User: Which surface does this minibinder cover on its target, a MarR family DNA-binding transcriptional regulator from Actinomycetes?

Target: MTSPTEAAEDVAWLSDAQLVEWKSLMALLMTLPPAIDAQLKRESGLNTFEYHVLVALSESPERWLPMSDLAVVAQGSLSRLSHAVGRLEQAGWVTRRACPGAGRRVKAHLTEAGMAKLEDAAPGHVREVQRLVVGRLTPEQLAALGEAARVIVDATEPRCTEHL

Starting binder: SPLPRGFFRDARGAEWFMVRIALHHAQAIKNPEIRRRAEYLLRNAPADEARRIILELAEKASPEDAEILRTIARGLQ

Modelled complex:
Amino acid sequence: MTSPTEAAEDVAWLSDAQLVEWKSLMALLMTLPPAIDAQLKRESGLNTFEYHVLVALSESPERWLPMSDLAVVAQGSLSRLSHAVGRLEQAGWVTRRACPGAGRRVKAHLTEAGMAKLEDAAPGHVREVQRLVVGRLTPEQLAALGEAARVIVDATEPRCTEHL
Amino acid sequence: SPLPRGFFRDARGAEWFMVRIALHHAQAIKNPEIRRRAEYLLRNAPADEARRIILELAEKASPEDAEILRTIARGLQ
């Protein structure tokens, strides 16, 4: 049988115990992000990506960042970022400005209304994180989850540790 | 009750976002010893401490590297 069976001989297949934990992780990854996103949308009219854009701008020293710097924290996609910033701009929470004569770089600025929006949204978001995640775990479970997450993220995002 | 500084941050705060941006800028540092030290501080130190030491590095660096280091430090305020 010229088969996937011969190629499969080199596969380190998951044990039954490993498979149980992997399925639990997959269930978490499939359910938690949509639940968090739904909370932000329902209570604040924001999705998670937009919320994090507002957070990043609020924490820069002058409440602005070049779009290229924002793209670093937004998965490195300028087109996805530009679309999201466009929606935030329509809401009056962000403005975009070109820097004349300086290579025509575009900067995104958090407006006063955008800062107020973030301040209004953050308590409900933190309460939801407590309700779904942090408040359901023992301190030991939360620490173990954080350690595991850092290891996994490090393996999947070499640009976060080597190229960012 | 009063909100802690950096209330809008994750467990390490917005320092994580600003640290990722700072590490991106650090790639342009030409002196490899200065680059490695800046990257180490950005990964391992609180933002206030990293900022202070990075400004000290800028005083000793070439003019080109010093400008990059000062840009990084401004982002860590």

Expert: It covers a mostly helical surface, where the target's nonpolar V55, A56, L65, V72, V73, L118 and V126 are joined by acidic E59 and D69. Every structure and change in binding here comes from computation, not measurement.

User: What does R9->V do to the binder?

Expert: Loop residue R9 forms a salt bridge with target E59. With valine, the modelled interaction gets weaker than at the start. No reliable pose emerges, but losing the charge pair is a likely cause.

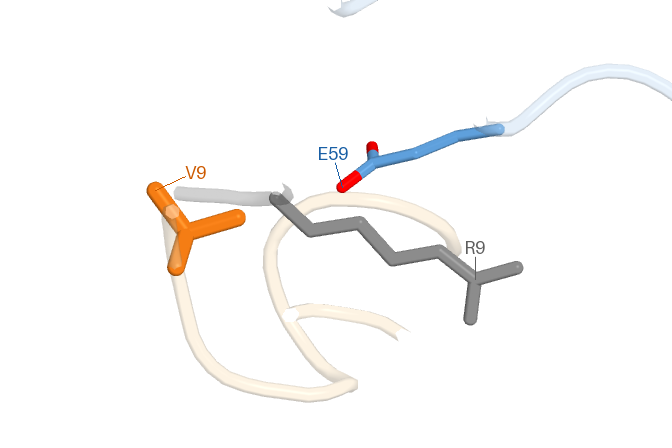
R9->V near target E59, with the old side chain gray, the new one orange and target residues blue. Dashes in these pictures mark polar contacts in a single prediction; only those that persist from model to model count as bonds in the text.

User: And R9->F?

Expert: This replaces the same partner of target E59, and the modelled interaction weakens. The binder's placement is uncertain; presumably bulk cannot substitute for positive charge.

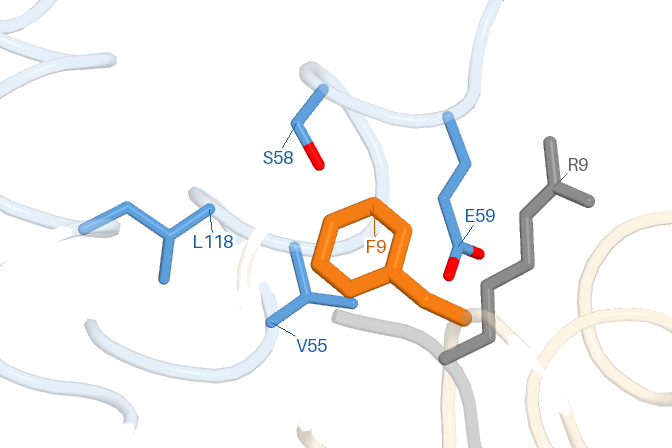
R9->F with target V55, S58, E59 and L118.

User: What about A14->P?

Expert: A14 sits in a loop without lasting target contact. Proline gives a weaker modelled interaction and no dependable pose, perhaps because it restricts the loop's backbone.

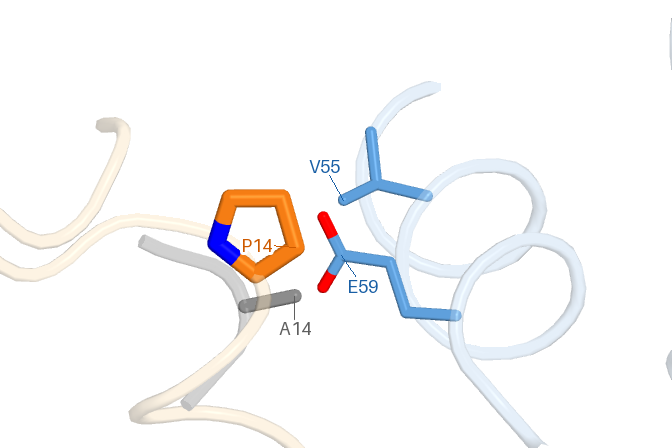
A14->P laid onto the earlier pose, with target V55 and E59.

User: How do F7->Y and R20->Y fare together?

Expert: Loop residue F7 rests against target A122 and V126. R20, in helix 1, touches target V72 and V73 and hydrogen-bonds to the V72 backbone. The modelled interaction gets weaker, leaving the pose unresolved, and either mutation could be responsible.

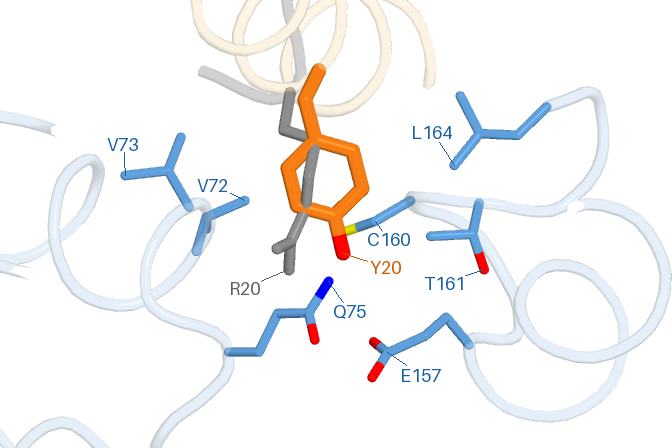
R20->Y with target residues including V72, V73 and Q75.

User: What happens with I21->S?

Expert: I21, in helix 1, lies against target L65, D69 and V73. Serine weakens the modelled interaction. The pose is unclear, but a small polar group probably covers this largely nonpolar patch poorly.

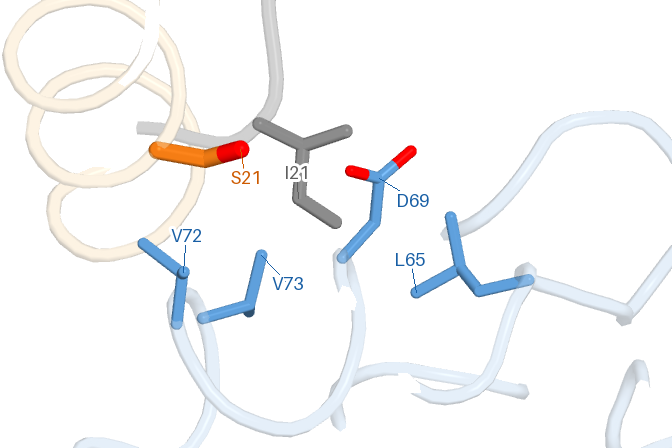
I21->S with target L65, D69, V72 and V73.

User: And R43->N?

Expert: R43, in helix 2, has no consistent target contact. The modelled interaction comes out weaker, without a trustworthy pose, and the contacts do not explain why.

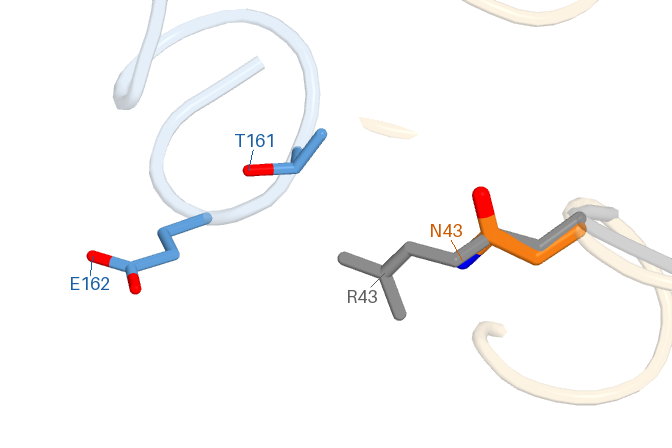
R43->N laid onto the earlier pose, with target T161 and E162.

User: What does G75->E do?

Expert: G75, in helix 4, only grazes target P61. Glutamate makes the modelled interaction weaker. Repulsion from target D69 is possible, though the pose is too uncertain to tell.

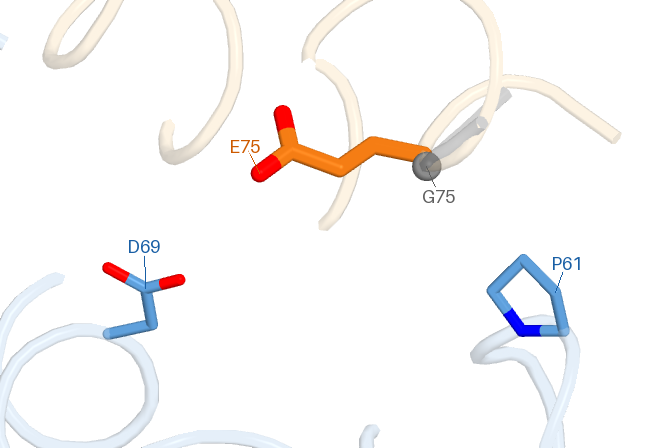
G75->E laid onto the earlier pose, with target P61 and D69.

User: How about A14->H?

Expert: The alanine has no regular partner on the target. The modelled interaction stays about the same, with no settled pose, so the start remains the best design so far. The loop may tolerate histidine more easily than proline.

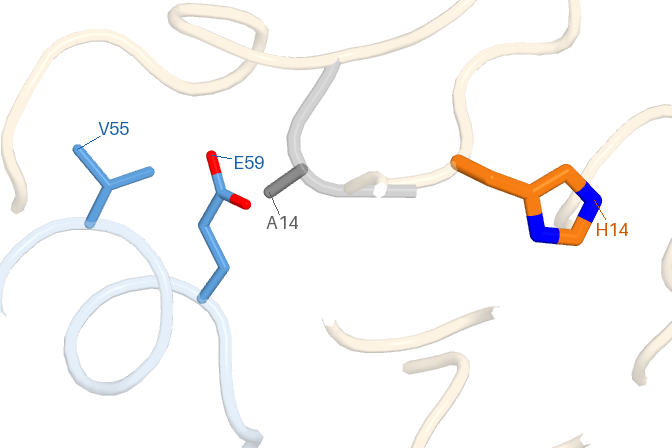
A14->H laid onto the earlier pose, with target V55 and E59.

User: And E15->S?

Expert: Loop residue E15 just brushes target E59. With serine, the modelled interaction gets much stronger, making this the best design so far. S15 sits against E59 and hydrogen-bonds to it, so a favorable contact has probably replaced repulsion between acids.

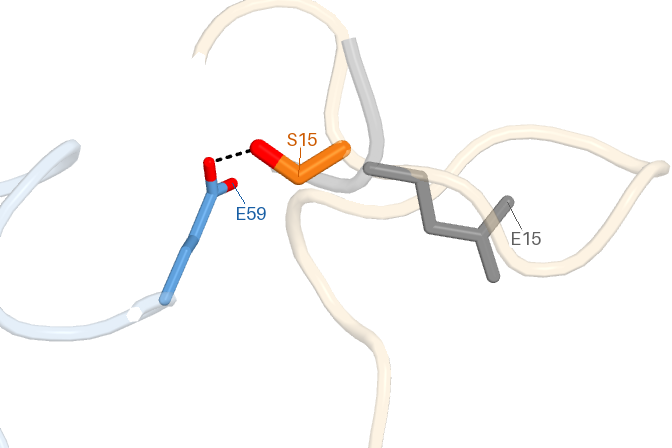
E15->S with target E59.

User: Keeping S15, what do F17->E and R74->F do?

Expert: F17, in helix 1, contacts target H52, V55, A56 and V73. R74, in helix 4, touches target W64 and hydrogen-bonds to the P61 backbone. The modelled interaction strengthens, and both mutations join the best design so far.

E17 hydrogen-bonds to target H52 while still touching A56 and V73, and F74 lies against the rings of target P61 and W64. Either could help. Elsewhere, binder R9 regains its salt bridge to target E59, while binder S15 loses contact with that acid.

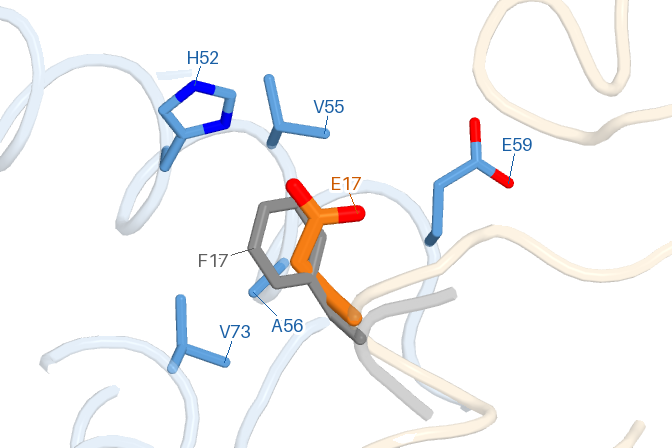
F17->E with target H52, V55, A56, E59 and V73.

User: From there, what about G75->I?

Expert: The glycine still only skims target P61. The modelled interaction is weaker with isoleucine, which makes the same marginal contact and seems to add bulk without gaining a partner.

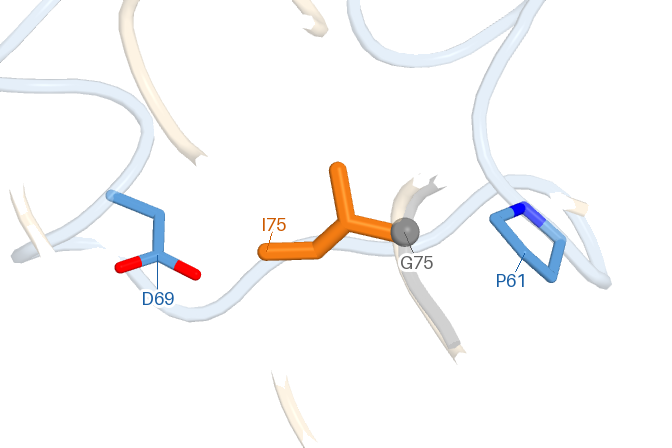
G75->I with target P61 and D69.

User: What does R43->N do in the best design so far?

Expert: Here R43 forms a salt bridge with target D154. The modelled interaction is essentially unchanged, and arginine stays. N43 holds no lasting contact, suggesting that the bridge contributes little.

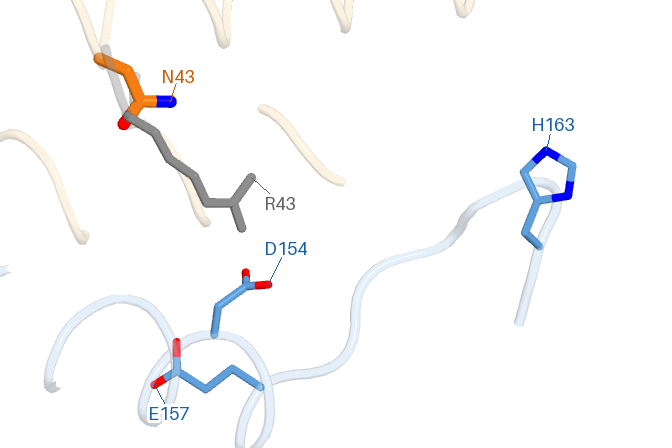
R43->N with target D154, E157 and H163.

User: And G75->Y?

Expert: Glycine offers just its glancing contact with target P61. Tyrosine makes the modelled interaction stronger and is carried forward. It lies against target L65 and D69 and hydrogen-bonds to D69, while binder M18 gains contact with target A56 and E59. A long ring tipped with a hydrogen-bond donor may supply what glutamate and isoleucine cannot.

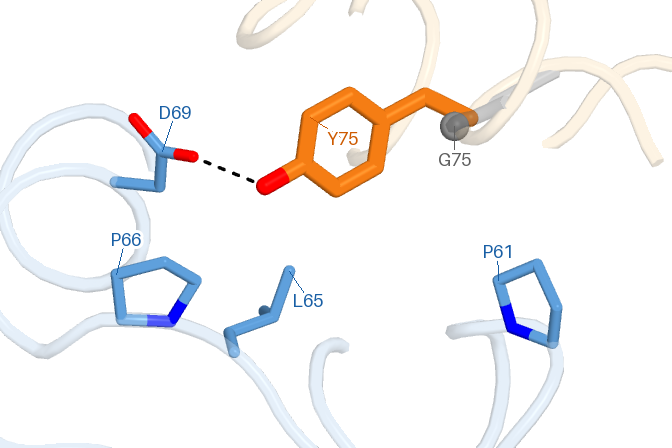
G75->Y with target P61, L65, P66 and D69.

User: What comes of M18->G with I21->V?

Expert: From helix 1, M18 covers target A56, E59, S60 and L65, and I21 covers target L65, D69, V72 and V73. The modelled interaction gets much weaker. G18 loses its hold, V21 keeps only D69 and V72, and the binder shifts, bringing its W16 against target R150 and V153. Lost nonpolar bulk is the likely cause, though each mutation's share is unknown.

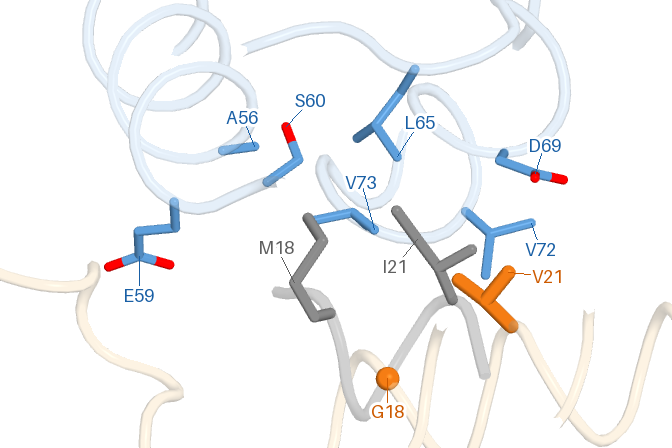
M18->G and I21->V with target residues including A56, L65, D69 and V73.

User: And M18->L alone?

Expert: Methionine spans target A56, E59, S60 and L65. Leucine weakens the modelled interaction despite new contacts elsewhere. It keeps all but A56, so the flexible, unbranched methionine may fit this surface more closely.

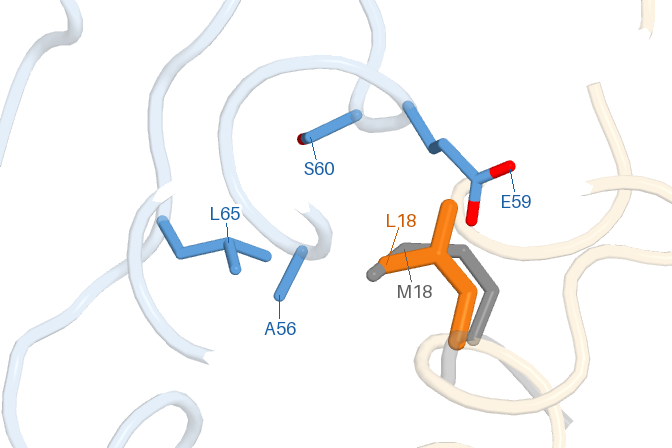
M18->L with target A56, E59, S60 and L65.

User: How about F8->Q with R9->A?

Expert: Loop residue F8 touches target V55, E59 and L118, while R9 holds target E59 by a salt bridge and a hydrogen bond to its backbone. The result is a weaker modelled interaction. Neither new residue maintains contact, and the binder moves. Losing the ring, the charge or both probably loosens the loop.

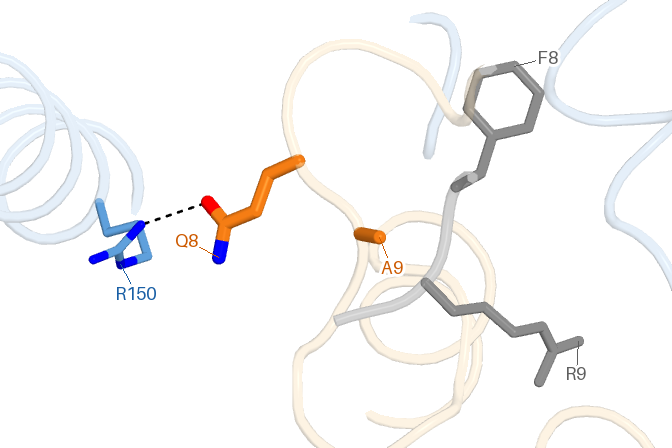
F8->Q and R9->A with target R150, the old binder laid onto the new pose.

User: What about R9->F with E17->Y?

Expert: R9 pairs with target E59, and E17 now touches target A56 and V73. The modelled interaction gets weaker. F9 merely leans on E59, while Y17 adds contacts with target V55 and E59 and a hydrogen bond to H52. Binder F8 also leaves target E59 and L118. The lost salt bridge may outweigh the additions, but the mutations are not separated here.

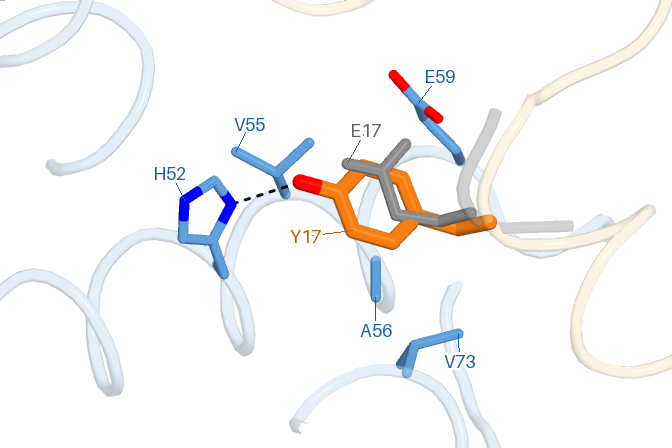
E17->Y with target H52, V55, A56, E59 and V73.

User: And E17->V?

Expert: Glutamate rests against target A56 and V73. With valine, the modelled interaction weakens. It touches the same residues, so the contacts leave this unexplained.

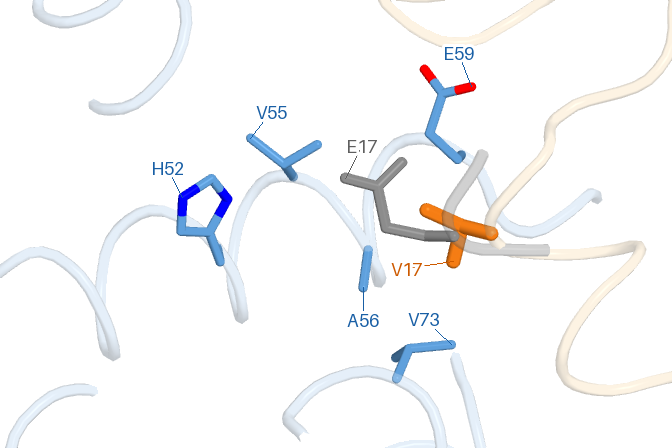
E17->V with target H52, V55, A56, E59 and V73.

User: Which design ranks highest overall?

Expert: The one carrying E15->S, F17->E, R74->F and G75->Y. Its modelled interaction is much stronger than the start's, and its interface is predicted with confidence.

Its sequence: SPLPRGFFRDARGASWEMVRIALHHAQAIKNPEIRRRAEYLLRNAPADEARRIILELAEKASPEDAEILRTIAFYLQ

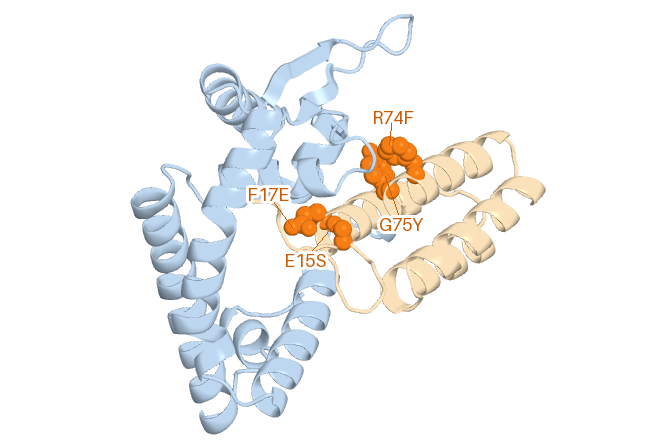
The whole final complex, with the target pale blue, the binder pale orange and side chains that differ from the start as orange spheres.

User: What does this target want from a binder?

Expert: Around target E59, the predictions favor a positive side chain at binder position 9 and a small, neutral, polar one at 15. They favor substantial nonpolar side chains, M18 and I21, across target A56, L65, V72 and V73, and tyrosine at 75 to reach target L65 and D69.

The top design also sets its F7 and F8 rings against target V126, V55 and L118, and its F74 against target P61 and W64, though these positions change only in paired mutations. At binder position 17, glutamate is preferred to valine.

The predictions argue against an acid at binder position 15 or 75, isoleucine at 75, proline at 14, leucine at 18, removing the charge at 9, and shrinking the nonpolar pair at 18 and 21.